# Substitutions in a nanobody against ribosomal protein bS20

Target, small ribosomal subunit protein bS20 from a Planctomycetota bacterium: MANSLQAKKRIRQNEKSRLRNKGAKSEIKTLTKKFHSMVESQDKAGAESAFQELSSCLDKAAKNNLYHRNNIARQKSTIAGLLAGLNG

Starting nanobody (VHH): QVQLVESGGGLVRPGGSLRLSCAASGSISSFYYMGWYRQAPGKQRELVARITSLGATYYADSVKGRFTISRDNAKNAVYLQMNSLKPEDTAVYYCNAERWDDGYEEYWGQGTQVTVSS

Co-folded model of the target and the binder:
């Protein structure tokens, strides 16, 4: 049974993690929308730039266990295919 | 959770036509890929046709020129027009959709049987 000081420390650390994870999820959501918007408008340079940003963010999320690696791998395959279609 | 419901399968003679429909329980504008797969008994599920959110289409070589995929965002539906059907097209046809919504998501319908036989 953890004492009340250990419980209070755990609550503070959990809140810090929750806020960091919320920020990372929000950034991925924003970058995903940006990427698809640029692909939809056929902005090749913008889509390539957004792809690099989103890929980096997805890689960091996988490293931090925010999403399962297989889940991230599927998303990266999807966005790579969309970018390739735009360049073809 | 999004539900995909296929319809339009059935029995048809060689050379005939069928139109498969896939209705989604919500907006399909969020799906980056939607498409059709098929699986004959004892065989692996294979891609038949796929359409992107931008309208780009992809077809298996075995169906090119005979099948046409389309999407209707207003009706939240994807269609597969199948012409010049052959016995080898006999399979269960599955609708599929992919998106990112707080993680990668992939959805499958329960399938519709297409049988091409004289």
């Amino acid at each position: 049974m953890a004492n009340s000081l250990q419980a209070k420390k755990r609550i503070r650390q959990n809140e810090k993690s929750r806020l960091r994870n919320k920020g990372a999820k929000s950034e991925i959501k924003t970058l995903t929308k940006k990427f698809h918007s640029m692909v939809e408008s056929q902005d090749k340079a913008g889509a390539e730039s957004a792809f690099q940003e989103l890929s980096s963010c997805l890689d960091k999320a996988a490293k931090n266990n925010l999403y399962h690696r297989n889940n991230i791998a599927r998303q990266k395959s999807t966005i790579a295919g969309l970018l390739a279609g735009l360049n073809g | 959770q999004v539900q995909l419901v296929e319809s339009g399968g059935g029995l048809v003679r060689p050379g005939g036509s069928l139109r498969l429909s896939c209705a989604a329980s919500g907006s399909i504008s969020s799906f980056y890929y939607m498409g059709w797969y098929r699986q004959a008994p004892g065989k692996q599920r294979e891609l038949v046709a796929r359409i992107t959110s931008l309208g780009a289409t992809y077809y298996a070589d075995s169906v090119k020129g005979r099948f046409t995929i389309s999407r209707d965002n207003a009706k939240n539906a994807v269609y597969l027009q199948m012409n010049s059907l052959k016995p080898e097209d006999t399979a269960v046809y599955y609708c599929n959709a992919e998106r990112w919504d707080d993680g990668y998501e992939e959805y499958w319908g329960q399938g519709t049987q297409v049988t091409v036989s004289s």

The site is mostly helical and combines charged side chains with nonpolar surface. In the starting design, CDR1 meets target H36, T78 and L82, and CDR2 reaches E40. CDR3 lies against a patch containing I28, L58, Y67 and Q75, and forms salt bridges to K25 and R74. Numbering is sequential along each chain and follows no antibody scheme.

All structures and changes in binding described here are computational predictions, not experimental observations. Each variant is compared with the working design, the best one up to that point.

## Y to F at position 33, Y to R at position 104

This variant scores far below the starting design. Binder Y33 in CDR1 rests on target T78 and L82, while Y104 in CDR3 lies against N71, R74 and Q75. The variant has no reliable pose, so its contacts are unknown. An arginine near target R74 could be repelled, but the missing hydroxyl at 33 may also matter.

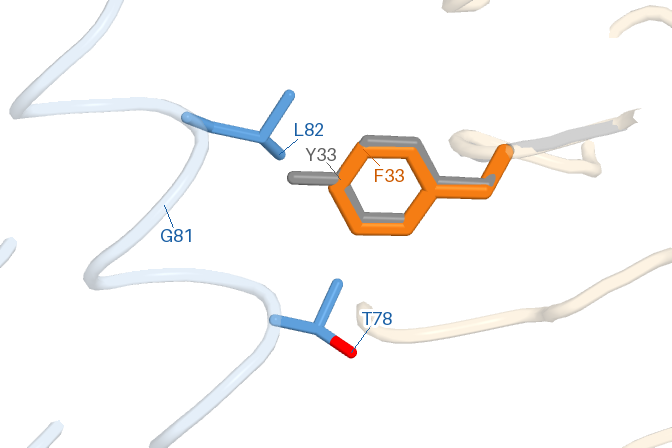
Y to F at position 33 near target T78, G81 and L82, overlaid on the earlier pose, with the old side chain gray, the new one orange and target residues blue. Throughout, dashed lines are the polar contacts of just the one model drawn; a bond that most other predictions lack is treated as absent in the text.

## Y to D at position 32, A to V at position 56

The pair comes out ahead in the prediction and becomes the working design. In CDR1, the smaller D32 meets target T32, whereas tyrosine lay on H36. In CDR2, V56 reaches target V39 and E40, where alanine had no steady contact, plausibly adding nonpolar packing.

The pose also shifts. Binder Y33 leaves target L82 and hydrogen bonds to Q75, binder R50 replaces E98 as the hydrogen-bond partner of target T78, and binder D102 eases off K25. Neither substitution can take sole credit.

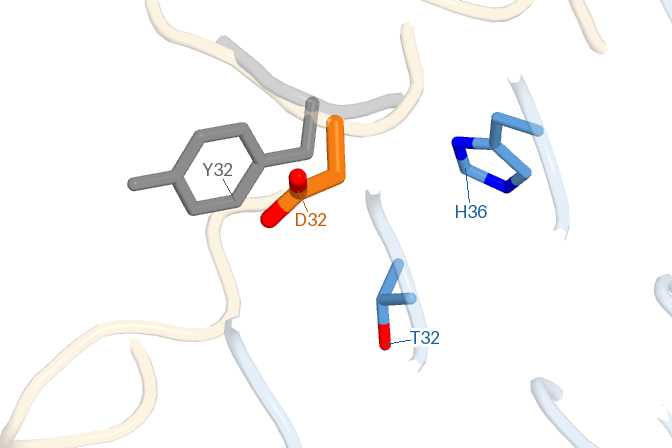
Y to D at position 32 near target T32 and H36, with the old binder overlaid on the new pose.

## T to S at position 57, D to I at position 102

Here the variant scores below the working design. Binder position 57 in CDR2 only grazes target L82 with either side chain. In CDR3, D102 brushes target K25, and isoleucine brushes K25 and Y67. These faint contacts explain little, though losing a negative charge beside lysines may be costly.

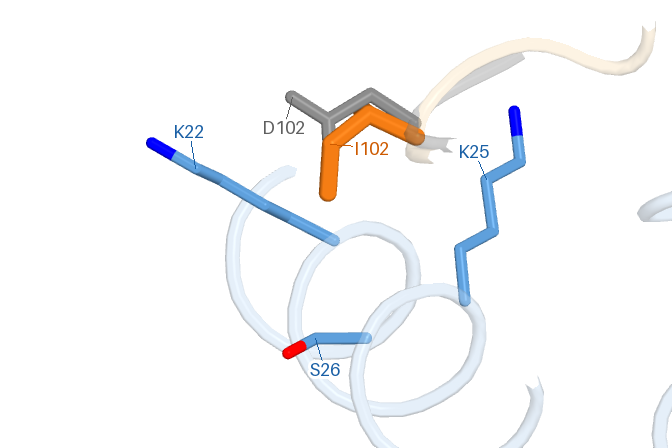
D to I at position 102, with target K22, K25 and S26.

## Y to L at position 58, E to Y at position 105

The prediction puts this variant far ahead, and both substitutions carry forward. Binder Y58 in CDR2 lies on target G81, while leucine covers both G81 and T78. Glycine leaves a shallow spot on a helix, which a compact, branched side chain may fit better than a ring. Position 105 in CDR3 has no steady target contact before or after, although an indirect contribution remains possible.

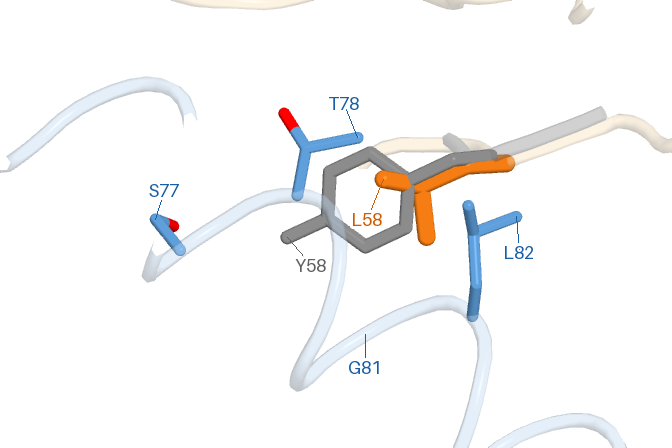
Y to L at binder position 58, with target S77, T78, G81 and L82.

## T to L at position 52, D to Y at position 102

With these substitutions the design comes out behind in the prediction. Binder L52 in CDR2 keeps threonine's contacts with target H36 and L82, and Y102 settles on target S26. However, binder L54 loses H36 and S37, and D32 loses T32. Extra bulk at 52 may disturb its neighbors, and the charge at 102 is again missing.

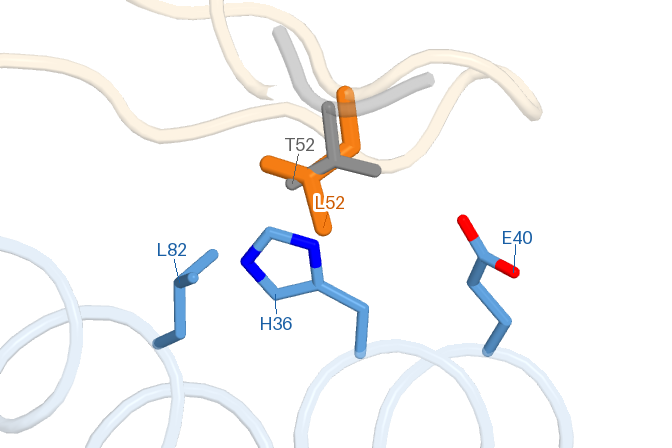
T to L at position 52, with target H36, E40 and L82.

## V to A at position 56, R to E at position 99

The variant scores below the working design. Alanine only skims target V39, E40 and L82, giving up valine's packing on the first two. Binder position 99 in CDR3 makes no steady contact in either form, but binder R50 now sits close to the like-charged target R74. Lost packing and repulsion could both contribute.

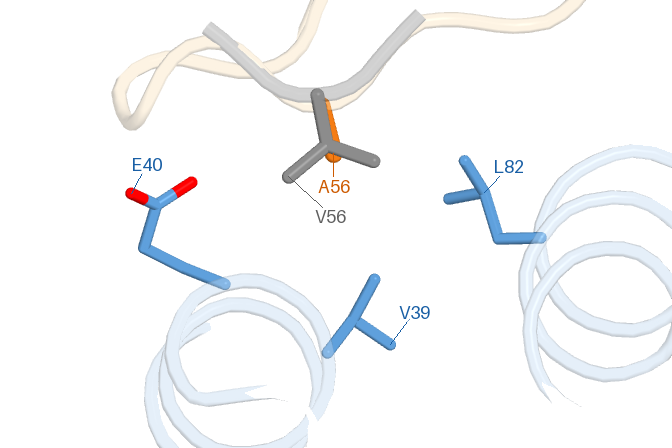
V to A at position 56, with target V39, E40 and L82.

## Y to F at position 33, W to K at position 100

This combination comes out far behind in the prediction and yields no dependable pose. In the working design, binder Y33 hydrogen bonds to target H36 and Q75, which the phenylalanine side chain cannot do. Binder W100 in CDR3 spans target I28, L58, Y67, N71, I72 and Q75. Lysine would bring a charge to that largely nonpolar patch and cover it poorly.

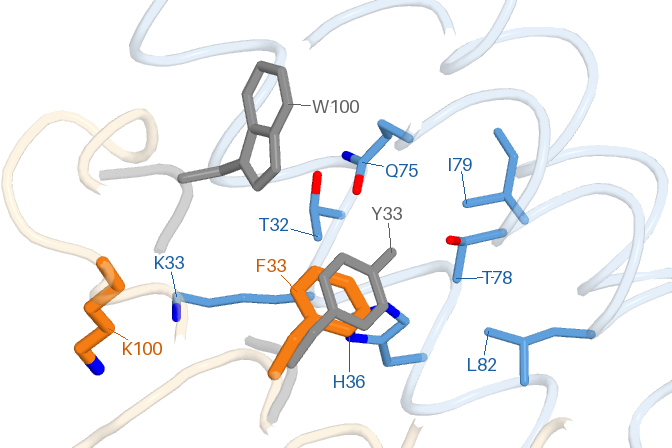
W to K at position 100 and Y to F at position 33, overlaid on the earlier pose, with target residues including H36, Q75 and T78.

## L to F at position 58, W to N at position 100

The result scores far below the working design, with no trustworthy placement on the target. Phenylalanine returns a ring to where binder L58 fits against target T78 and G81. Asparagine is small and polar, and probably cannot replace tryptophan's broad contact surface.

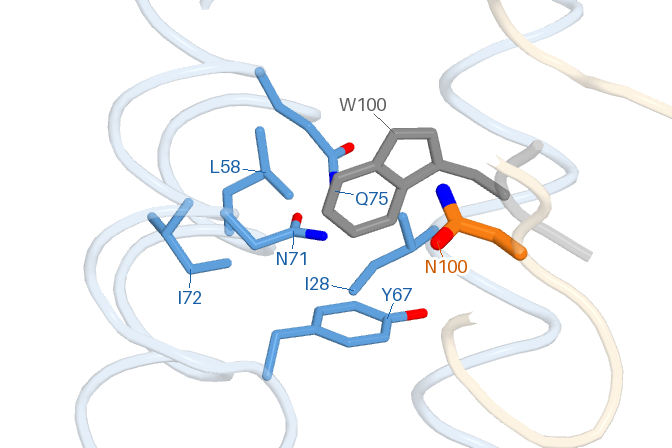
W to N at position 100, with target I28, L58, Y67, N71, I72 and Q75.

## E to K at position 98, D to E at position 101

These CDR3 substitutions leave the variant far behind in the prediction, and its pose is uncertain. Binder E98 forms a salt bridge with target R74, and D101 forms one with K29. Lysine at 98 would turn attraction into repulsion. That seems the likelier cause, since glutamate at 101 keeps its charge, but the longer side chain is not tested alone.

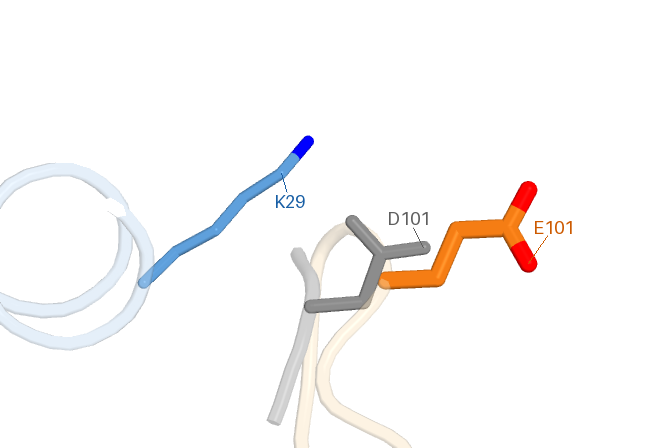
D to E at position 101 beside target K29, overlaid on the earlier pose.

## L to T at position 54, W to Y at position 100

The variant scores far below the working design. In CDR2, binder L54 covers target H36, S37 and E40, whereas threonine reaches only E40. Y100 retains target Y67 and Q75 but loses I28, L58, N71, I72 and the hydrogen bond to Q75. Both contact patches shrink, suggesting that an aromatic ring alone is not enough at 100.

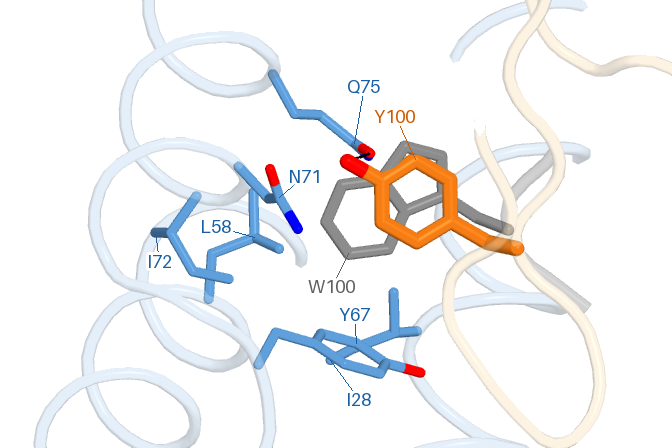
W to Y at position 100, with target I28, L58, Y67, N71, I72 and Q75.

## T to Q at position 52, T to V at position 57

In the prediction, this CDR2 pair comes out far behind. Binder Q52 keeps target H36 but loses L82, while V57, like threonine, only grazes L82. Elsewhere, binder V56 gains L82 and D102 gains a backbone hydrogen bond to K25, but D32, L54 and W100 lose T32, E40 and I28 respectively. The longer glutamine may unsettle the fit beyond its own loop.

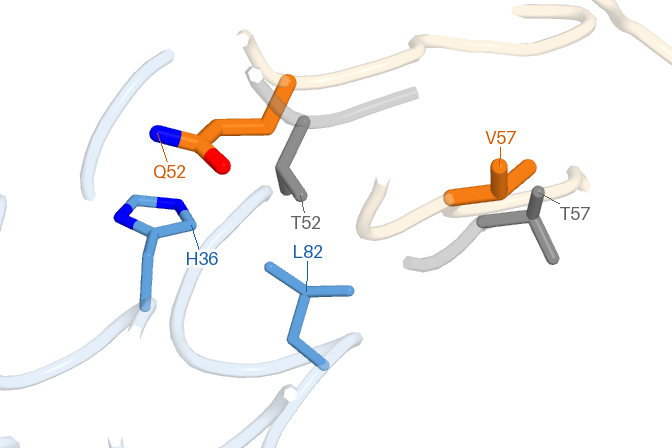
T to Q at position 52 and T to V at position 57, with target H36 and L82.

## Y to R at position 33, G to N at position 103

This variant scores far below the working design and cannot be placed with confidence. Arginine removes the ring that binder Y33 lays against target H36, Q75 and T78, and adds positive charge facing a basic protein. G103 in CDR3 only brushes target K25 and Y67, but its flexibility may help shape the loop.

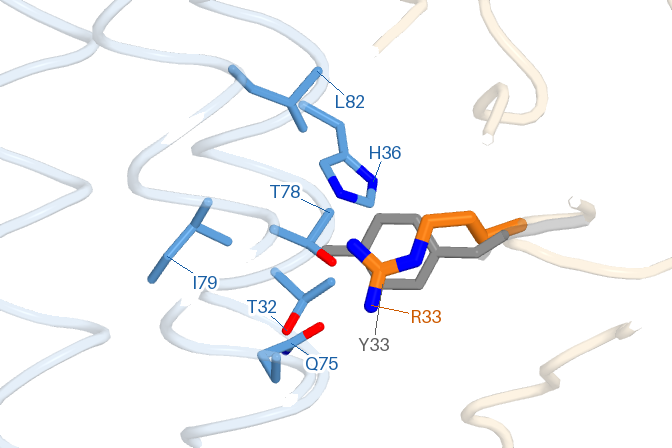
Y to R at position 33, overlaid on the earlier pose, with target residues including H36, Q75 and T78.

## L to M at position 58, G to V at position 103

The prediction leaves these substitutions far behind, and the pose shifts. Binder M58 rests on target L82 instead of T78 and G81, while V103 just grazes Y67. Binder W100 loses target I28 and L58, and D32 loses T32. Either the unbranched methionine or a stiffer CDR3 could be pulling the tryptophan from its patch.

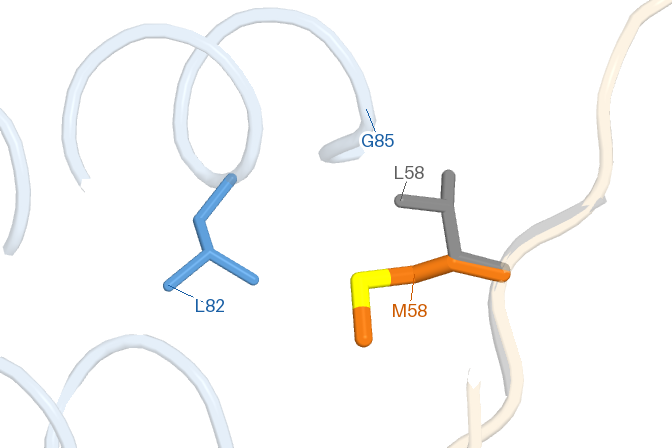
L to M at binder position 58 near target L82 and G85, with the old binder overlaid on the new pose.

## D to P at position 32, D to Y at position 101

Together these score far below the working design, and no reliable pose emerges. Proline replaces the binder aspartate lying on target T32 and may constrain CDR1 just before Y33. Tyrosine cannot reproduce the salt bridge from binder D101 to target K29.

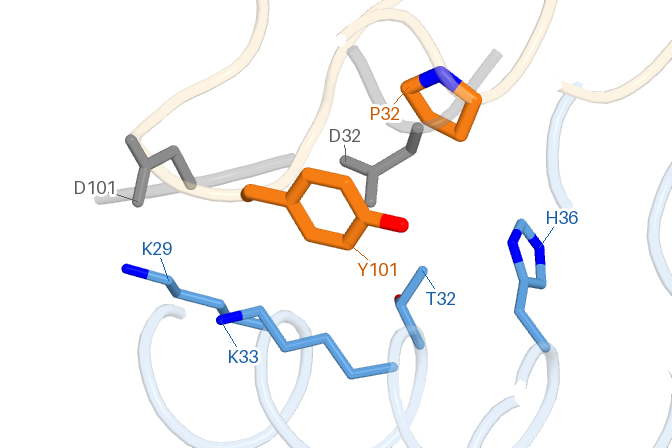
D to Y at position 101 and D to P at position 32, with target K29, T32, K33 and H36.

## T to S at position 52, D to L at position 102

The variant comes out far behind in the prediction, without a credible pose. Serine lacks the methyl group of binder T52, which sits against target H36 and L82, and leucine removes the acid near K25. Larger and smaller residues at 52 have now both accompanied losses, hinting at a close size requirement, though each comes with another substitution.

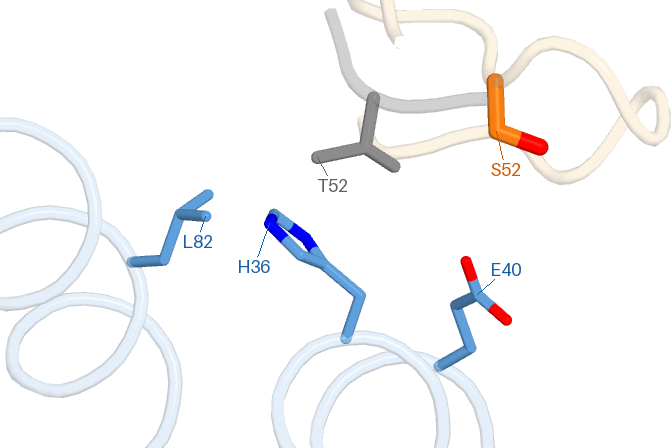
T to S at position 52, with target H36, E40 and L82.

## L to S at position 58, D to F at position 101

This pair scores far below the working design, and its placement is unresolved. Serine offers little of the nonpolar surface that binder L58 presents to target T78 and G81. Phenylalanine at 101 gives up the salt bridge to target K29. Either loss could account for the result.

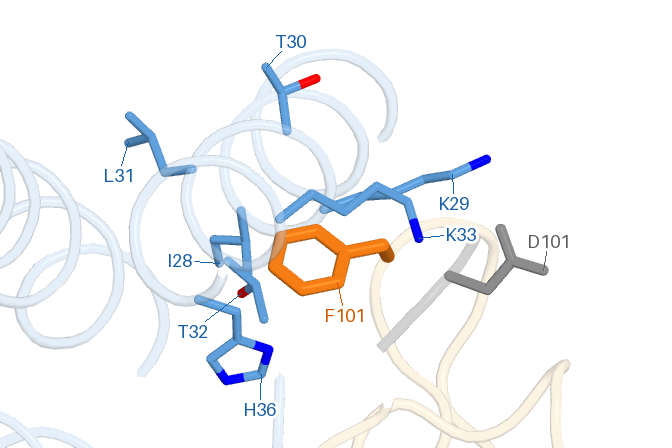
D to F at position 101, overlaid on the earlier pose, with target residues including I28, K29, T32 and K33.

## R to I at position 99, Y to L at position 104

The variant comes out ahead in the prediction and becomes the working design. Binder L104 keeps tyrosine's packing on target Y67 and N71 but drops its hydrogen bond to R74. Binder R50 now lies against R74 and E106 hydrogen bonds to N71, while D32 loses T32 and W100 loses its hydrogen bond to Q75.

Position 99 still makes no steady contact. Removing its positive charge might help, but the earlier variant with glutamate there scores lower, so charge is not an established explanation.

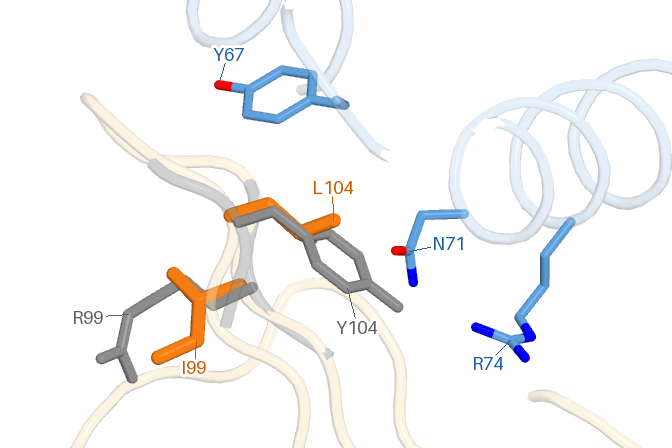
Y to L at position 104 and R to I at position 99, with target Y67, N71 and R74.

## The final design and what the target favors

The best design overall carries D32, V56, L58, I99, L104 and Y105. It scores far above the start, and its interface is predicted with confidence.

Final sequence: QVQLVESGGGLVRPGGSLRLSCAASGSISSFDYMGWYRQAPGKQRELVARITSLGVTLYADSVKGRFTISRDNAKNAVYLQMNSLKPEDTAVYYCNAEIWDDGLYEYWGQGTQVTVSS

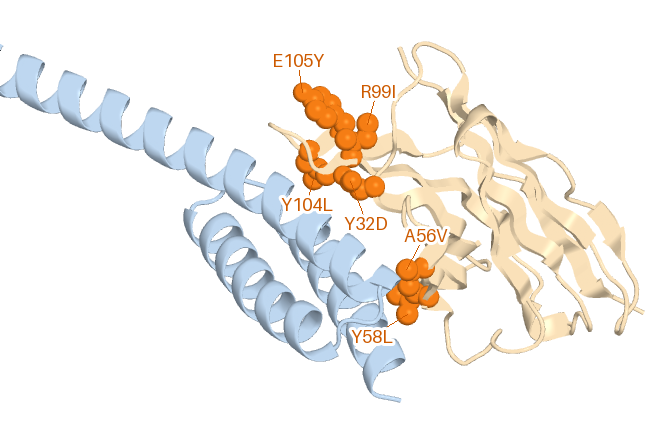
The final complex, with the target pale blue, the binder pale orange and side chains that differ from the start as orange spheres.

The predictions favor two aromatic anchors on the binder: W100, spread over target I28, L58, Y67, N71 and Q75, and Y33, hydrogen bonded to H36 and Q75. Around them, compact side chains suit the surface. Binder T52 and L54 meet target H36, V56 meets V39 and E40, L58 covers T78 and G81, and L104 meets Y67 and N71.

Acids are favored opposite the target's basic residues. In the final model, binder D32 pairs with target K33, D101 and D102 with K29, and E98 and E106 with R74. Binder R50 hydrogen bonds to target T78, so a positive residue can fit where it has a partner.

Because every variant changes two positions, the individual preferences remain inferences. Taken together, the predictions argue against replacing either anchor, resizing T52, adding a side chain at G103, trading the CDR3 acids for nonpolar residues, or introducing further positive charge near target R74.